The target is Peptidase M15A C-terminal domain-containing protein.

Target sequence: MQVTKHFKLSEFACKDGTQVPEKYQGNVAALCLALEHLRARLGSPVVIISGYRTKEYNRRVGGASKSKHLTASAADVRLSGKSPAEVSACLEELIAEGTIPQGGIGVYPSQNFTHYDVRLSKARWDG

Starting nanobody, numbered sequentially along the chain: QVQLVETGGGLVQAGGSLRLSCAASGNSFSIYAFGWFRQAPGKQRELVAAIDRNGITAYADSVKGRFTISRDNTKGSVYLQMNSLKPEDTAVYYCAAFSYTTGTGGFAYWGRGTQVTVSS

Predicted complex (target, then binder):
Amino acid sequence: MQVTKHFKLSEFACKDGTQVPEKYQGNVAALCLALEHLRARLGSPVVIISGYRTKEYNRRVGGASKSKHLTASAADVRLSGKSPAEVSACLEELIAEGTIPQGGIGVYPSQNFTHYDVRLSKARWDG
Amino acid sequence: QVQLVETGGGLVQAGGSLRLSCAASGNSFSIYAFGWFRQAPGKQRELVAAIDRNGITAYADSVKGRFTISRDNTKGSVYLQMNSLKPEDTAVYYCAAFSYTTGTGGFAYWGRGTQVTVSS
């Protein structure tokens, strides 16, 4: 299913092969709407490194027990030609403008991705 | 809190058009993104269209080019214009809201739904 202009639901499937459950497809829609703004602002395609995670997969990859990936409310993303710090800075600007929801932002320079989630409360970390 | 009431459903022949309306009351309309979801008998509920605070839209592939979501921030209403209707569009249509400022994320507020039936 194409959720928004540039994002399909399948891009958010768990890496163990599990598709996003129906109950979380609305969360994916909220993510995709936000990620369209990120894509437009930075002018680069957004690659979804990780979206929805099953509990089993999340444990296997060392994810937090209350990870927002467990409800498909988070995405780890990479933009070609942009550092994780540049992606993070853009997300911060979009949040400050009210263009996208407040949430968690994690910067993972060594793994070359940025985490964003729509938890509605501010959370920031370095990976 | 926001309350959502859908209207505009009904019976229509294939190829016809309907316009669904969703009246939102309660908290400030501007703090929400909105979506239309549908559920056919025996099937899972699916996203049809969504619109954020800034007017960026999302559509399911099955409705792209035929359906248009819009919002009227002055009236506090969300609309779904449905053109070129097909029997496969038959479902209960739900309006839903995502708060940018309250709740735990996701589309947490739902209307009761309005039936759309497309006859061949």

All structures and binding effects described here are computed predictions, not measurements.

## Variant 1: A58T, Y59H

Both swaps fall in the binder's CDR2, where A58 rests against target T4 and Y59 shares a backbone hydrogen bond with target V3. The variant ranks far lower than the starting design, which remains the current lead. No reliable binding arrangement emerges. Threonine's branched side chain may crowd a spot that suits alanine, but either swap could be responsible.

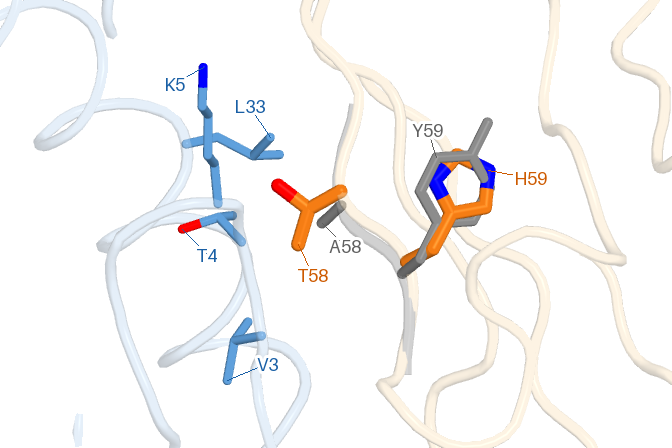
A58T and Y59H are overlaid on the starting pose near target V3, T4 and L33, with old side chains gray, new ones orange and target residues blue. Only one of the repeated predictions is pictured each time, with dashes for its possible hydrogen bonds; a bond that most other predictions lack is treated as absent in the text.

## Variant 2: R53L, G105S

In CDR2, R53 hydrogen-bonds to the backbone of target G98. In CDR3, G105 only grazes target N27, V118 and L120. Predicted binding is greatly improved, and both swaps carry forward.

S105 hydrogen-bonds to the target's V118 backbone and lies against R119, while L53 gives up arginine's bond. Binder Y32 and Y100 also gain hydrogen bonds. Serine plausibly anchors CDR3, though its contribution is not isolated.

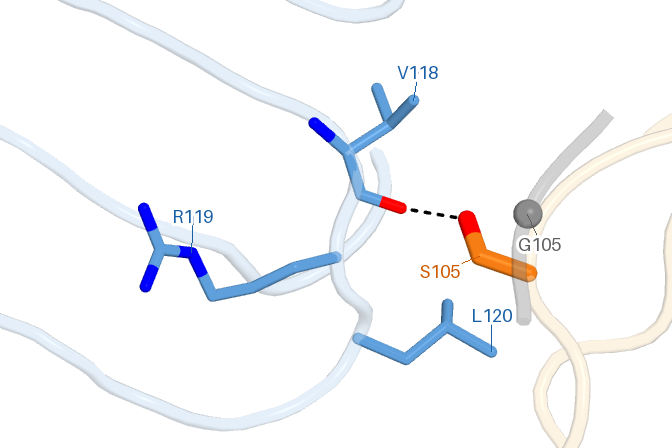
G105S is shown beside target V118, R119 and L120.

## Variant 3: L53R, N54R

Binder L53 hardly reaches target G98, and its neighbor N54 rests on target H37. With two arginines, the design ranks higher and becomes the current lead.

R53 recovers its bond to target G98. R54 lies against target H37 and T99 and hydrogen-bonds to T99 and the E97 backbone. Arginine's reach and multiple hydrogen-bond donors likely suit the backbone carbonyls at this helix end.

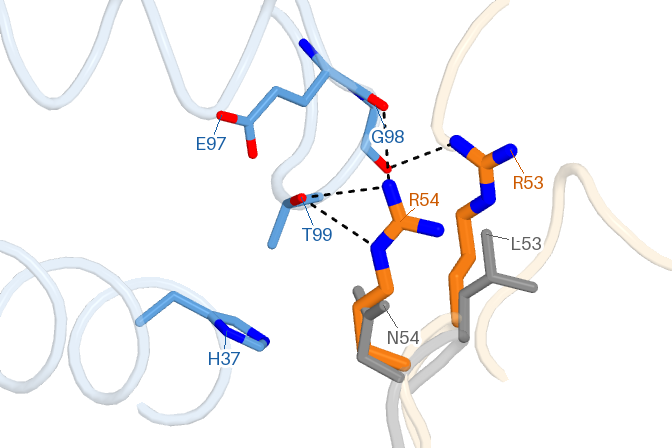
N54R and L53R appear with target H37, E97, G98 and T99.

## Variant 4: A50H, Y59F, Y100V, T101D

In CDR2, A50 brushes target L33 and Y59 bonds through its backbone to target V3. In CDR3, Y100 covers target T99, I100 and P101, while T101 skims target L120. This variant is expected to be a much weaker binder and is dropped. Its placement is uncertain. Valine probably cannot cover the surface that tyrosine does, but three other swaps cloud the explanation.

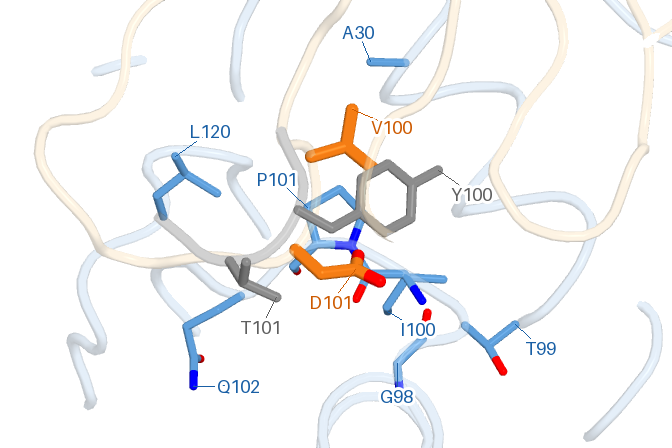
Y100V and T101D are overlaid on the lead's pose near target T99, I100, P101 and L120.

## Variant 5: I56L, F98Y, T102G, G106P

CDR2's I56 sits against target L33 and H37. In CDR3, F98 contacts target A30, P101 and V118, while T102 and G106 only graze target L120 and N27, respectively. Predicted binding is improved, and all four swaps enter the current lead.

L56 adds target E36 to its contacts, and Y98 settles against target A30 and L120. G102 forms a backbone-to-backbone hydrogen bond with target L120, and P106 nestles against target A30 and V118, although binder S105 leaves target R119. Glycine may let the loop turn toward the target while proline stiffens it and adds nonpolar surface. The credit belongs to the set.

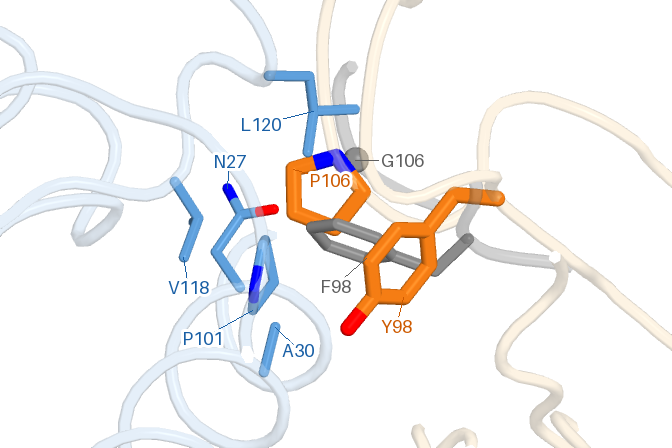
F98Y and G106P are shown among target A30, P101, V118 and L120.

## Variant 6: T101Y, F107L

Within CDR3, T101 now leans on target Q102, and F107 lies over target G26. The pair ranks far below the current lead and is set aside. The model finds no dependable pose. Glycine leaves a helix surface open to a flat ring, which leucine may fit poorly; the bulk of Y101 could also interfere.

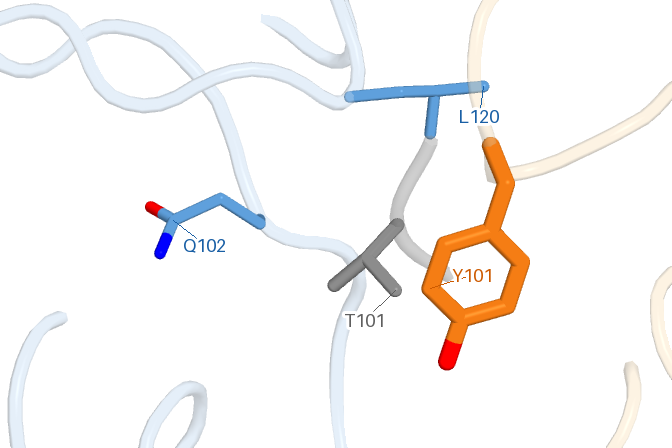
T101Y is shown near target Q102 and L120.

## Variant 7: R54D, G103Y

Binder R54 contacts target H37 and bonds to T99 and the E97 backbone. CDR3's G103 makes only glancing contact with target R119 and L120. Predicted binding is sharply reduced, so the current lead stays.

D54 retains only the contact with target H37. Y103 reaches target L120 and S121, but binder Y100 loses its backbone bond to target Q102. Aspartate cannot donate arginine's hydrogen bonds, and replacing the glycine may distort CDR3.

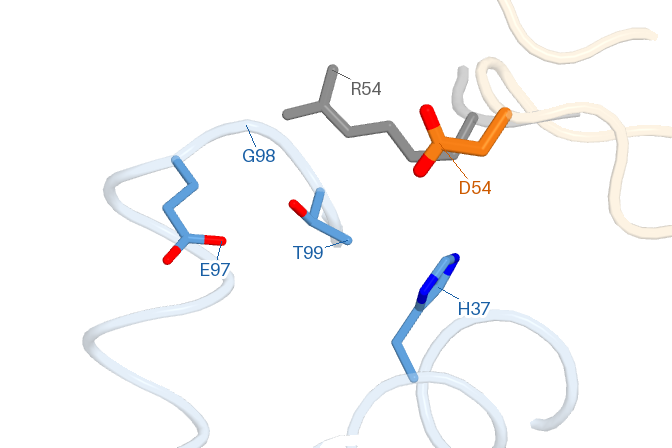
R54D appears beside target H37, E97, G98 and T99.

## Variant 8: D52H, L56V, Y100L, G102W

In CDR2, D52 touches target L33 and hydrogen-bonds to H37, while L56 spans target L33, E36 and H37. In CDR3, Y100 covers target G98 through P101 and bonds to the Q102 backbone, and G102 bonds to target L120. The result ranks far lower and is discarded. No trustworthy complex is predicted, perhaps because both loops are disturbed at once.

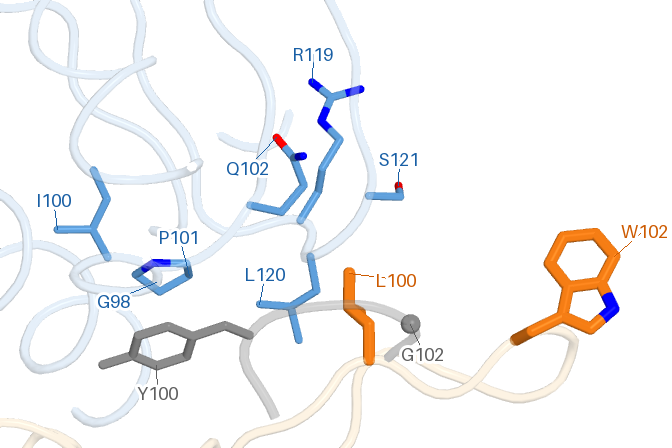
Y100L and G102W are overlaid on the lead's pose near target I100, P101, Q102 and L120.

## Variant 9: R54T, Y100H

Binder R54 bridges target H37, E97 and T99, and binder Y100 lies along target G98 through Q102. The variant is expected to be a weaker binder, leaving the current lead in place.

T54 hydrogen-bonds to target H37 but no longer reaches E97 or T99. H100 loses tyrosine's contacts and merely skims target L120. Both smaller side chains seem to release the same target loop.

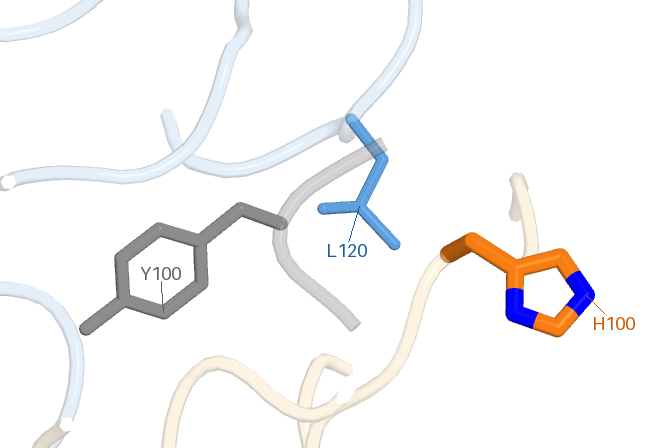
Y100H is shown near target L120, with the earlier binder overlaid on the new pose.

## Variant 10: R53I, T101S, S105G, F107M

Binder R53 bonds to target G98, T101 rests on target Q102, S105 now only brushes target L120, and F107 covers target G26. Predicted binding is heavily reduced, and none of the swaps is kept.

I53 loses the hydrogen bond, S101 has no consistent partner, and G105 and M107 touch the target only lightly. Since leucine at 53 was tolerated earlier, that lost bond is unlikely to explain everything; several small losses probably add up.

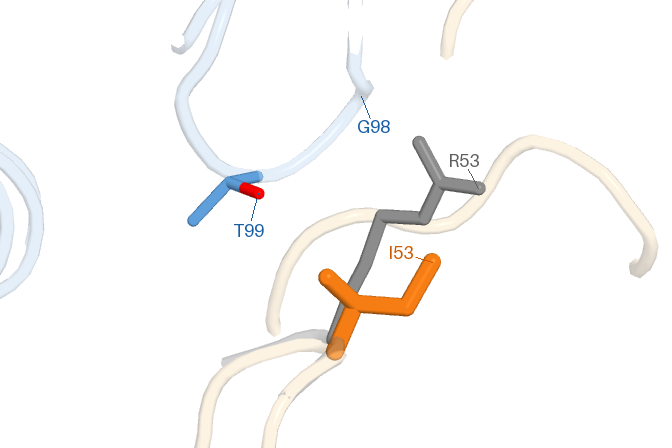
R53I appears beside target G98 and T99.

## Variant 11: L56F, Y100P, G103I, F107R

Binder L56 rests on target L33, E36 and H37. In CDR3, Y100 follows target G98 through Q102, G103 grazes target R119 and L120, and F107 covers target G26. This combination ranks far lower and is not retained. It cannot be placed with confidence. Proline lacks both an aromatic ring and a backbone NH, making it a plausible contributor.

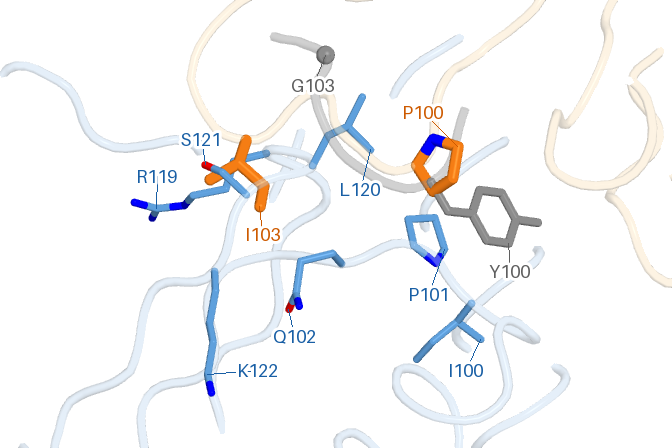
Y100P and G103I are overlaid on the lead's pose near target P101, Q102, R119 and L120.

## Variant 12: R54N, Y100D

The swaps replace binder R54, which bonds to target E97 and T99, and binder Y100, which covers the adjoining target loop. Predicted binding is reduced, and the current lead holds.

N54 contacts only target H37, and D100 scarcely meets target L120. Binder Y32 picks up target I100 and P101, apparently without making up the difference. A short, charged aspartate is likely a poor match for that nonpolar patch.

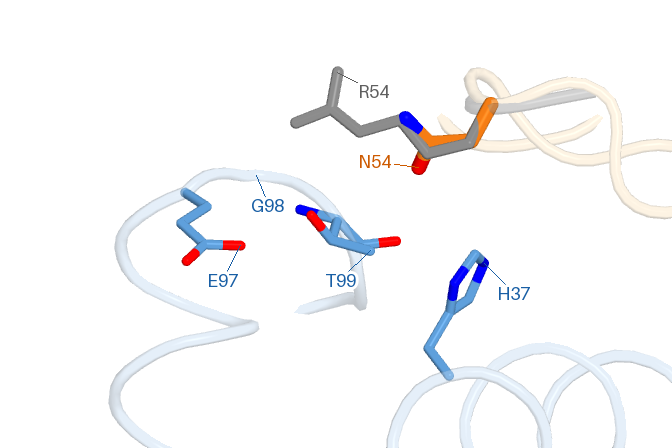
R54N is shown with target H37, E97, G98 and T99.

## Variant 13: A58D, Y100W

Binder A58 now tucks against target V3 and L33, while binder Y100 lines target G98 through Q102. A much weaker binder is expected, so the pair is dropped. No convincing pose is found. Aspartate would put a charge against nonpolar side chains, and tryptophan may be too large for tyrosine's place; the two effects cannot be separated.

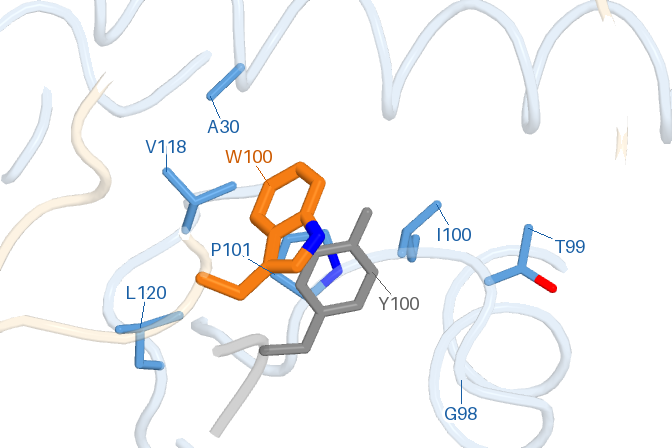
Y100W is shown near target T99, I100, P101 and L120.

## Variant 14: D52S, T57N, G103F, F107W

In CDR2, D52 bonds to target H37 and touches L33, while T57 skims target T4 and L33. In CDR3, G103 brushes target R119 and L120, and F107 lies on target G26. The variant ranks far below the current lead, which stands.

S52 loses the bond to target H37, and N57 remains peripheral. F103 reaches target S121, and W107 adds a hydrogen bond to the target's G26 backbone. However, binder P106 leaves target A30 and V118, and binder L56 leaves target L33. The larger rings may gain contacts by displacing more useful ones.

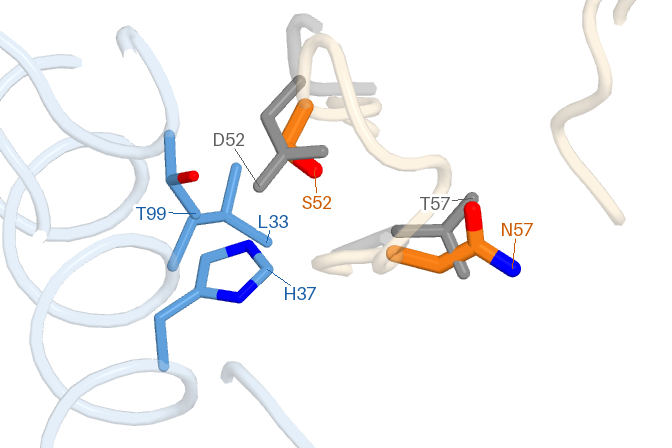
D52S and T57N appear near target L33, H37 and T99.

## Variant 15: R53Q, R54S

Together, the two CDR2 arginines hydrogen-bond to target E97, G98 and T99. With both replaced, predicted binding is reduced, and the arginines stay.

Q53 hardly touches target G98, and S54 bonds only to target H37. Binder Y100 is unchanged here, which suggests that the arginine pair matters in its own right.

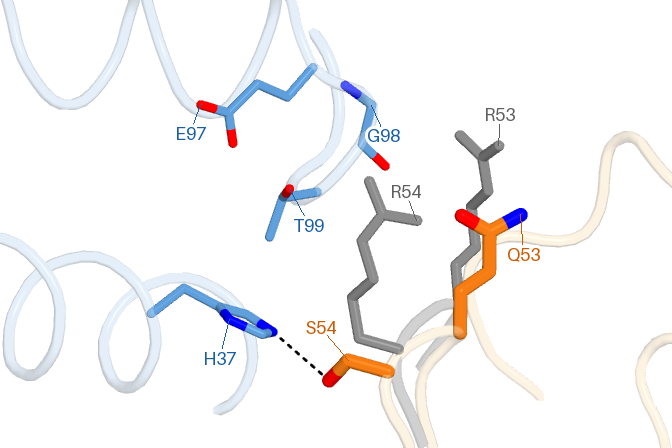
R54S and R53Q are shown with target H37, E97, G98 and T99.

## Variant 16: R54F, L56A, Y100L, F107Y

Binder R54 bonds to target E97 and T99, and L56 spans target L33, E36 and H37. Binder Y100 covers target G98 through P101, and F107 covers target G26. The variant ranks far lower and is rejected. Its binding mode is unresolved, plausibly because it sheds hydrogen-bond donors and nonpolar surface together.

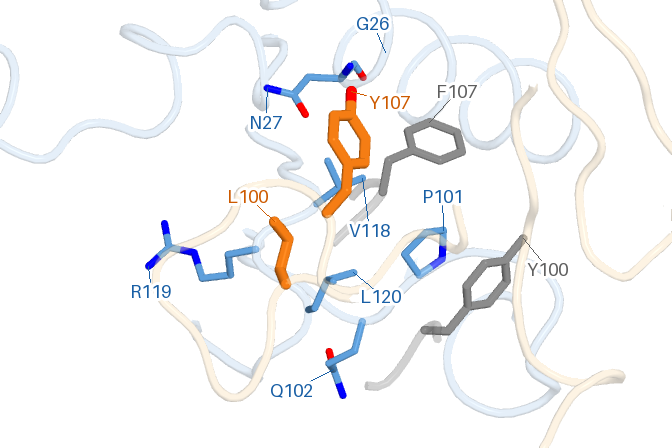
Y100L and F107Y are overlaid on the lead's pose near target G26, P101, Q102 and L120.

## What the predictions favor

The best design is variant 5, which is expected to be a much stronger binder than the start and has a confidently modelled interface. It carries N54R, I56L, F98Y, T102G, G105S and G106P.

Final sequence: QVQLVETGGGLVQAGGSLRLSCAASGNSFSIYAFGWFRQAPGKQRELVAAIDRRGLTAYADSVKGRFTISRDNTKGSVYLQMNSLKPEDTAVYYCAAYSYTGGTSPFAYWGRGTQVTVSS

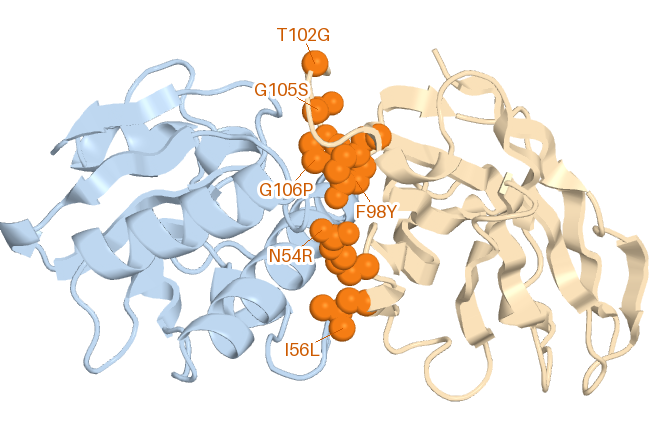
The whole final complex is shown with the target pale blue, the binder pale orange and side chains that differ from the start as orange spheres.

In CDR2, the predictions favor long hydrogen-bond donors at 53 and especially 54, facing target E97 through T99. They also favor D52 bonding to target H37, leucine at 56 against that helix, and a small alanine at 58 beside target V3 and L33.

In CDR3, they favor tyrosine at 100 along target G98 through Q102 and phenylalanine at 107 over target G26. Binder Y98 and P106 cover the nonpolar patch of target A30, V118 and L120, supported by serine at 105 and flexible glycines at 102 and 103.

Avoid short or acidic side chains at binder position 54, bulk at 103, and replacing Y100 or F107, even with other aromatics. Because every variant combines swaps, these preferences are inferred from patterns rather than established for single residues.